# Tuning an antibody Fv against a glyoxalase superfamily protein

The target is a glyoxalase superfamily protein from Pseudomonas veronii: MTTIETLKSQAKRLRTHLSANNIPLSHSQTLEAVAVMHGHRDWNTVSAMSKVAALQQEREPLMVYVTPDTSADELRGDVENLLRRAPMVIRFRLDTRITFEQARFARSVATEVEHVGVKVEFDSPL

The starting Fv, numbered sequentially along each chain: VH: QVQLVQSGAEVKKPGASVKVSCKASGYTFTNYYISWVRQAPGQGLEWMGWIDPDDGKTSYNQKLQGRVTMTTDTSTSTAYMELRSLRSDDTAVYYCARGTVPSFFAAAYWGQGTLVTVSS VL: DIVMTQSPDSLAVSLGERATINCKSSQSLTLPILQKDLLTWYQQKPGQPPKLLIYWASTRASGVPDRFSGSGSGTDFTLTISSLQAEDVAVYYCQSTYKKILTFGQGTKLEIK

A model of the two together, with the target as the first chain:
Amino acid sequence: MTTIETLKSQAKRLRTHLSANNIPLSHSQTLEAVAVMHGHRDWNTVSAMSKVAALQQEREPLMVYVTPDTSADELRGDVENLLRRAPMVIRFRLDTRITFEQARFARSVATEVEHVGVKVEFDSPL
Amino acid sequence: QVQLVQSGAEVKKPGASVKVSCKASGYTFTNYYISWVRQAPGQGLEWMGWIDPDDGKTSYNQKLQGRVTMTTDTSTSTAYMELRSLRSDDTAVYYCARGTVPSFFAAAYWGQGTLVTVSS
Amino acid sequence: DIVMTQSPDSLAVSLGERATINCKSSQSLTLPILQKDLLTWYQQKPGQPPKLLIYWASTRASGVPDRFSGSGSGTDFTLTISSLQAEDVAVYYCQSTYKKILTFGQGTKLEIK
Repeated sequence: MTTIETLKSQAKRLRTHLSANNIPLSHSQTLEAVAVMHGHRDWNTVSAMSKVAALQQEREPLMVYVTPDTSADELRGDVENLLRRAPMVIRFRLDTRITFEQARFARSVATEVEHVGVKVEFDSPL
Repeated sequence: QVQLVQSGAEVKKPGASVKVSCKASGYTFTNYYISWVRQAPGQGLEWMGWIDPDDGKTSYNQKLQGRVTMTTDTSTSTAYMELRSLRSDDTAVYYCARGTVPSFFAAAYWGQGTLVTVSS
Repeated sequence: DIVMTQSPDSLAVSLGERATINCKSSQSLTLPILQKDLLTWYQQKPGQPPKLLIYWASTRASGVPDRFSGSGSGTDFTLTISSLQAEDVAVYYCQSTYKKILTFGQGTKLEIK
């Protein structure tokens, strides 16, 4: 996946190469060229898409799956790993085959996630 | 960047009410709790409560229950704290604050403070 | 209700020396499953809002110098400034989060000796 920072890096390298060969482009012109090379209309389009993606990423939930094979330690570890990614929302998906005790424990973990202040969602059954 | 800008200083008489505003910018307003904290002159910090702008849920310091109401206006990204039946010991600087990720109740961002003076 | 008690109420420390501030909670602040201690430290200078230093007992907030560290678990917590600088003169507060209720300690005033 090509990020806006990758495109900026490509523009910087391209400008350096062109300058070394007596083809001076401005920073703005080089950004426009890189945008077109990647199939975008212009740099304003790339910038707008990057802003939209950043806003959507901010709210995107991180998923925890609980299956009949998921141990209490595995669930705890999975949630701890997700918390290190600084999530806004953690969404729990509970397999319909899990025991009552597994569901109860998952809800206890979710309660502690909420006490940290991270929002919790439970996915609809599939 | 993230900013919390509060309304200006207020002078009130005992028995009146005050409503302090906190306008947020630089982040998605509904994604974060807003806490209100006050500090009387020369005293420590006292948590008043928080509001979740996403669903309007609140939690208040029990000592203030019945006198405080926290609300938000998501269309203007503004949080409000109203304190009623003011007494002279409500004289304080009132702050709004927003938490940090992933510890949403650890306040990384603070408003500039609003001095509310309650005097006869 | 949670009671948060800081000690000492004030201290004076020479530049470059270690400052230690203690905070005690009347209830354990440890999340039993996730093993996170919901204890936060703030610094406040006169006329300014508080500044976040430490969250989860020991995690330094962004932009906070390495000389600030937090330790402890359960009910007993410590803020340490390893080499005191002139700009560290402030009042320091601990804050608990317990079942989404926030409580501040009374504060500790730190001065240069």

All structures and outcomes here are model predictions, and none has been checked by experiment.

## 1. How does methionine compare with leucine at VL position 31?

VL L31M underperforms the starting design in silico, so the start remains the baseline. Leu31, in CDR-L1, rests against the target's helical Glu112. Methionine keeps that contact and also reaches the target's Val116. The extra reach does not pay, perhaps because a flexible chain holds the loop less firmly than branched leucine.

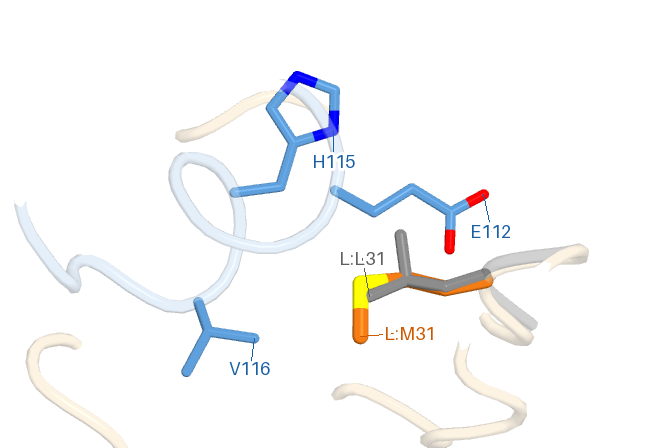
VL L31M near target Glu112, His115 and Val116, with the old side chain in gray, the new one in orange and the target's residues in blue. Dashes in these pictures mark polar contacts in a single prediction; the text follows the consensus of the predictions, so the two can differ.

## 2. What happens when VH Asp54 loses its charge?

VH D54N leaves predicted binding about the same, and the baseline stays. Asp54, in CDR-H2, forms salt bridges with the target's Arg59 and Lys119, whereas neutral asparagine only grazes them. These bridges may be worth little because charged groups pay to shed water, and VH Asp52 already offers Lys119 a partner.

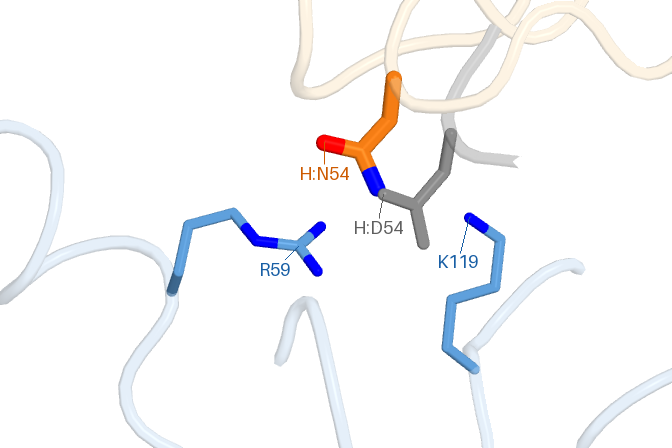
VH D54N beside target Arg59 and Lys119.

## 3. What does asparagine do in place of VH Phe105?

VH F105N comes out about level in the prediction and is not kept. In CDR-H3, Phe105 lies against the target's Val116 and Gly117, where a helix gives way to a loop. Asparagine makes no lasting contact, and neighboring VH Phe104 loses touch with target Met88 and Val118. The contacts do not explain why these losses cost so little.

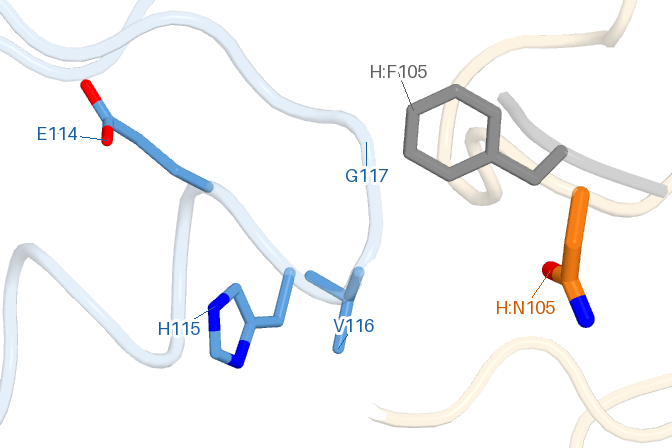
VH F105N with target Glu114, His115, Val116 and Gly117.

## 4. How does lysine fare at VH position 104?

VH F104K makes no appreciable difference to predicted binding, so the baseline is unchanged. Phe104 covers the target's Met88, Gly117 and Val118 and forms a backbone-to-backbone hydrogen bond with Val116. Lysine retains only the Gly117 contact. A ring looks better suited to this nonpolar patch, yet neither CDR-H3 phenylalanine seems essential on its own.

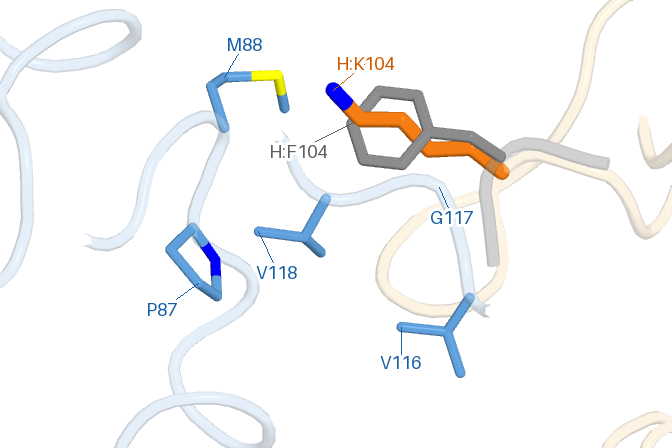
VH F104K with target Pro87, Met88, Val116, Gly117 and Val118.

## 5. What follows from lengthening VH Asn31 to glutamine?

VH N31Q performs much like the baseline in silico and is set aside. Asn31, in CDR-H1, hydrogen-bonds to the target's Arg59 and touches both it and Met88. The longer amide keeps only Met88. As in round 2, loosening the hold on Arg59 has little effect, suggesting that this residue contributes little.

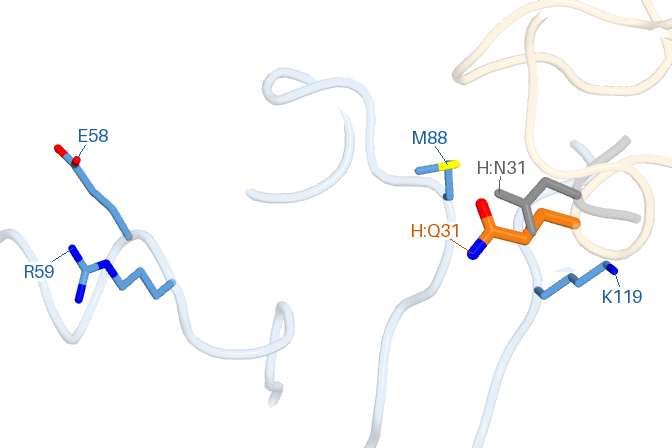
VH N31Q with target Glu58, Arg59, Met88 and Lys119.

## 6. What is the effect of glycine at VL position 38?

VL L38G is predicted to weaken binding sharply and is dropped. Leu38, late in CDR-L1, leans on the target's His115. Glycine loses that contact, although VL Leu34 gains one with target Leu83. Removing a side chain can leave a cavity and give the backbone more freedom, so the damage may extend to the shape of the loop.

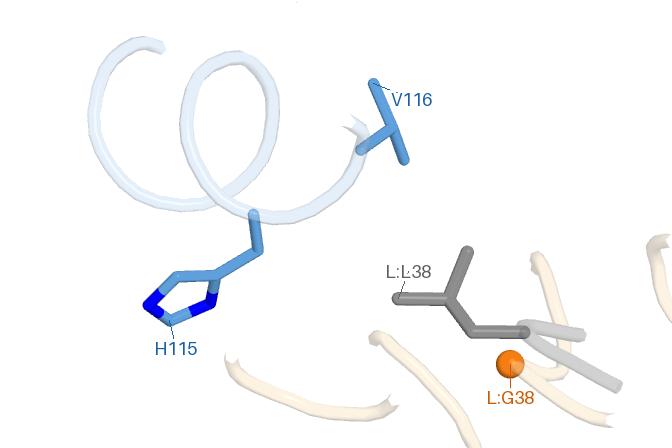
VL L38G near target His115 and Val116.

## 7. Does it matter whether VH position 28 is threonine or glutamine?

With VH T28Q, predicted binding is essentially unchanged, and threonine stays. Thr28, in CDR-H1, hydrogen-bonds to the target's helical Glu58, while glutamine finds no stable partner. Water can probably stand in for this bond at little cost.

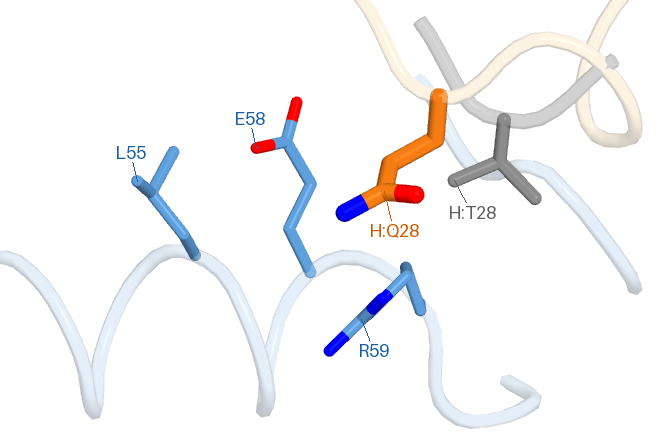
VH T28Q with target Leu55, Glu58 and Arg59.

## 8. What does proline do at VL position 34?

VL L34P comes out far behind in the prediction and is discarded. Leu34, in CDR-L1, nestles against the target's Val79, Glu112 and Val113, and its backbone hydrogen-bonds to Glu112. The variant cannot be placed on the target with confidence, so its contacts are unknown. Proline lacks a backbone NH, restricts the loop and has less reach than leucine, and any of these could spoil the fit.

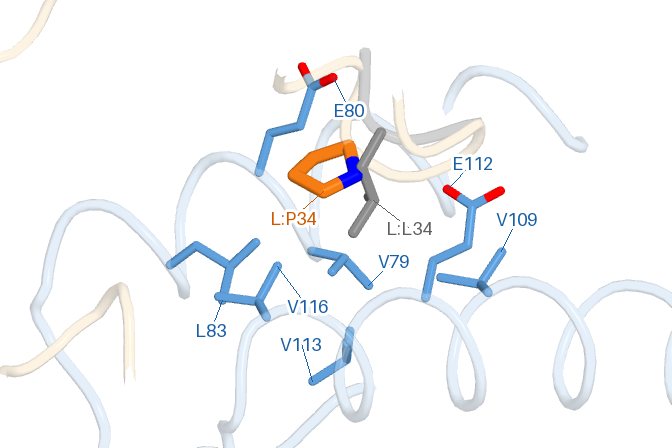
VL L34P, laid onto the baseline's pose, with target Val79, Glu80, Leu83, Val109, Glu112, Val113 and Val116.

## 9. How does tryptophan compare with proline at VL position 32?

VL P32W is predicted to impair binding severely, leaving the baseline in place. Pro32, in CDR-L1, sits against the target's Glu112. Tryptophan trades that contact for a backbone hydrogen bond to the same residue, and its large ring finds no steady partner. The likely cost is the loss of proline's rigidity, which may hold the neighboring residues in position.

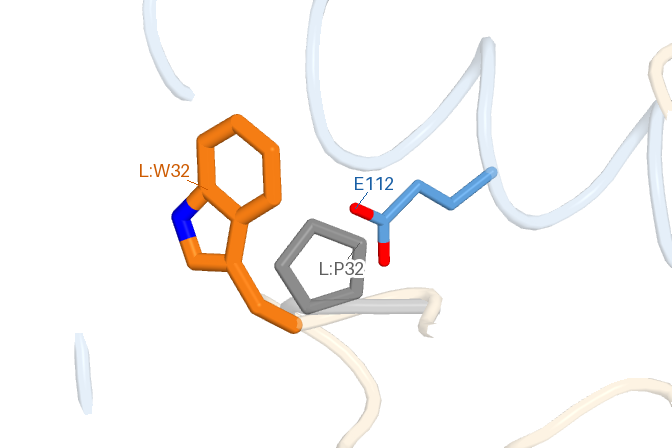
VL P32W beside target Glu112.

## 10. What happens when leucine replaces VH Tyr32?

VH Y32L is predicted to diminish binding and is not adopted. Tyr32, in CDR-H1, touches Met88 in a target loop, whereas leucine has no consistent contact. Aromatic rings pair well with methionine, and the shorter leucine may fall short of it or support the surrounding loops less well.

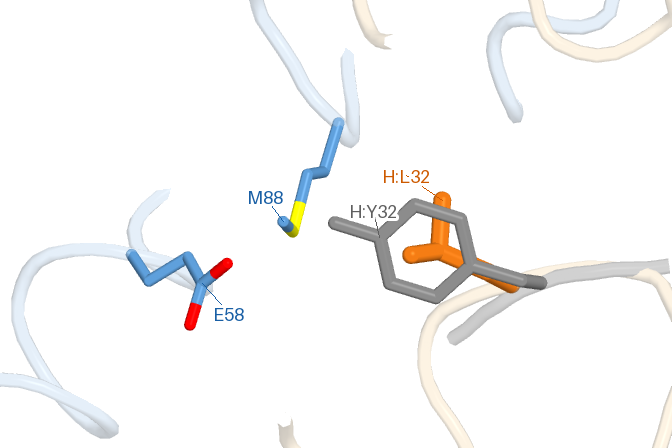
VH Y32L with target Glu58 and Met88.

## 11. What comes of trimming VL Ile33 to alanine?

VL I33A outperforms the baseline in silico and takes its place. Ile33, in CDR-L1, presses against the target's helical Arg76, Phe105, Ser108, Val109 and Glu112, with a backbone hydrogen bond to Glu112. Alanine keeps that bond, still touches Phe105, Ser108 and Val109, and adds a backbone hydrogen bond to Arg76. The smaller side chain plausibly lets the loop settle closer.

The effects spread across the interface. VH Tyr33 gains a hydrogen bond to the backbone of target Gly117, VH Asp55 a salt bridge with Lys119, and VH Val101 a contact with Arg84. Meanwhile VH Tyr32 leaves Met88, VL Pro32 leaves Glu112, and VH Phe104 loses its backbone bond to Val116. The whole Fv seems to reseat, so no single contact can take the credit.

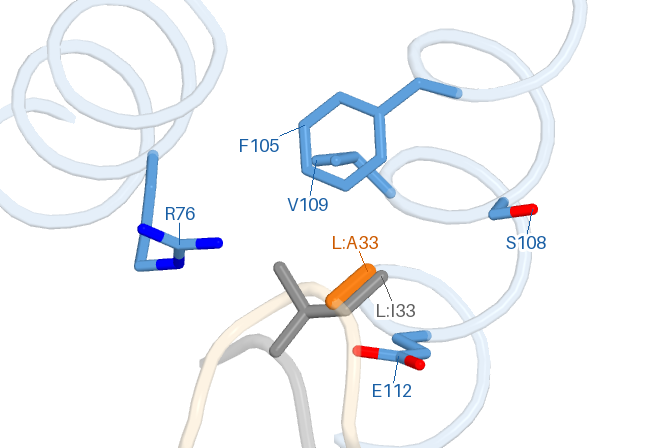
VL I33A with target Arg76, Phe105, Ser108, Val109 and Glu112.

## 12. How does lysine fare at VL position 31?

VL L31K comes out behind the new baseline in the prediction, so Leu31 stays. Lysine preserves leucine's contact with target Glu112 and also touches and hydrogen-bonds to His115. Despite its charge, it forms no salt bridge with the glutamate. Like methionine in round 1, it adds contact and still does worse, which suggests that this position prefers a compact, branched side chain to a long, flexible one.

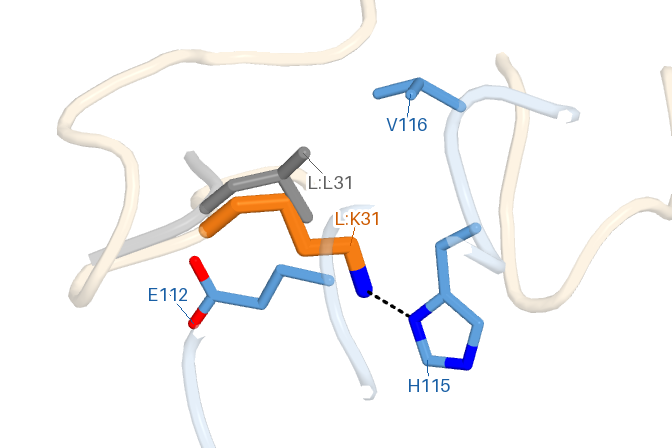
VL L31K with target Glu112, His115 and Val116.

## 13. What is the effect of proline at VH position 101?

VH V101P is predicted to strengthen binding and joins VL I33A in the baseline. Val101, in CDR-H3, touches the target's Arg84 and Ala86. Proline keeps only Ala86, but VH Phe104 recovers its backbone hydrogen bond with target Val116. Next to the existing VH Pro102, the new proline may stiffen the loop in a shape that suits the target.

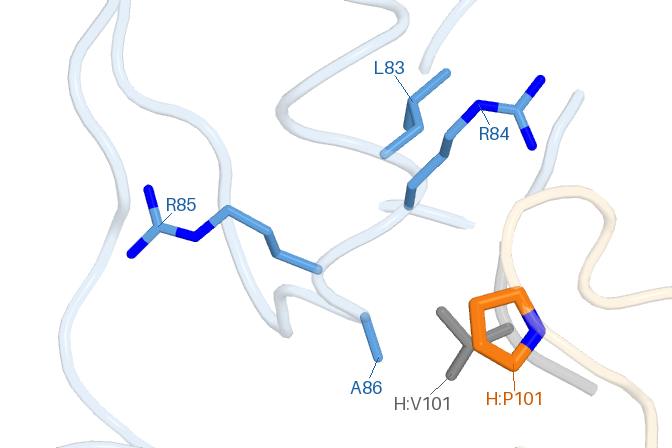
VH V101P with target Leu83, Arg84, Arg85 and Ala86.

## 14. What does leucine do in place of VH Pro102?

VH P102L underperforms the baseline by a wide margin in silico and is not kept. Both proline and leucine meet the target's helical Leu83 and Arg84, so the visible changes lie elsewhere. VH Phe104 loses both its backbone bond and its packing with target Val116, while VL Leu38 gains contact with that residue. Since the bond was lost without harm in round 4, a broader change in the shape of CDR-H3 is the likelier cause.

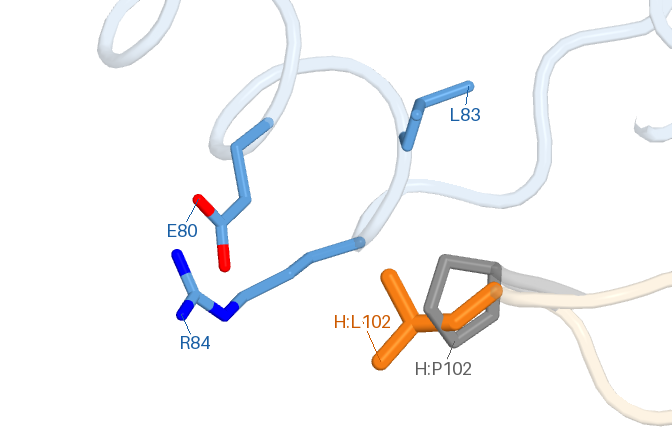
VH P102L with target Glu80, Leu83 and Arg84.

## The resulting design

The best design is VL I33A + VH V101P. It comes out far ahead of the start in the prediction, and its interface is modelled with confidence.

Its sequence: VH: QVQLVQSGAEVKKPGASVKVSCKASGYTFTNYYISWVRQAPGQGLEWMGWIDPDDGKTSYNQKLQGRVTMTTDTSTSTAYMELRSLRSDDTAVYYCARGTPPSFFAAAYWGQGTLVTVSS VL: DIVMTQSPDSLAVSLGERATINCKSSQSLTLPALQKDLLTWYQQKPGQPPKLLIYWASTRASGVPDRFSGSGSGTDFTLTISSLQAEDVAVYYCQSTYKKILTFGQGTKLEIK

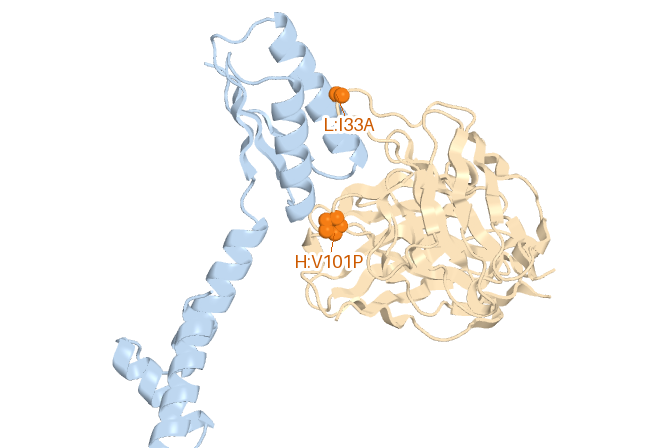
The final complex, with the target in pale blue, the binder in pale orange and the side chains that differ from the start as orange spheres.

## What this target wants from a binder

The predictions favor a well-shaped CDR-L1 against the target's helices, with backbone hydrogen bonds to Arg76 and Glu112. In VL, that means leucine at 31, proline at 32, small alanine at 33 and leucine at 34, against target Val113. They also favor keeping VL Leu38 and aromatic VH Tyr32. Neither holds a steady target contact in the final model, and their replacements were tried only on the starting design.

In CDR-H3, the predictions favor prolines at VH 101 and 102, beside target Leu83, Arg84 and Ala86. VH Phe104 and Phe105 cover the stretch around target Val116, though each could be replaced singly in the starting design, as could polar VH Thr28, Asn31 and Asp54. In the final model, VH Asp52, Asp54 and Asp55 pair with target Lys119, and VL Lys36 with Glu80, but the value of these salt bridges is unproven.

The predictions argue against long, flexible side chains at VL 31, proline at VL 34, glycine at VL 38, leucine at VH 32, and bulky replacements for VL Pro32 or VH Pro102. Overall, they appear to reward loop shape and close fit more than added contacts.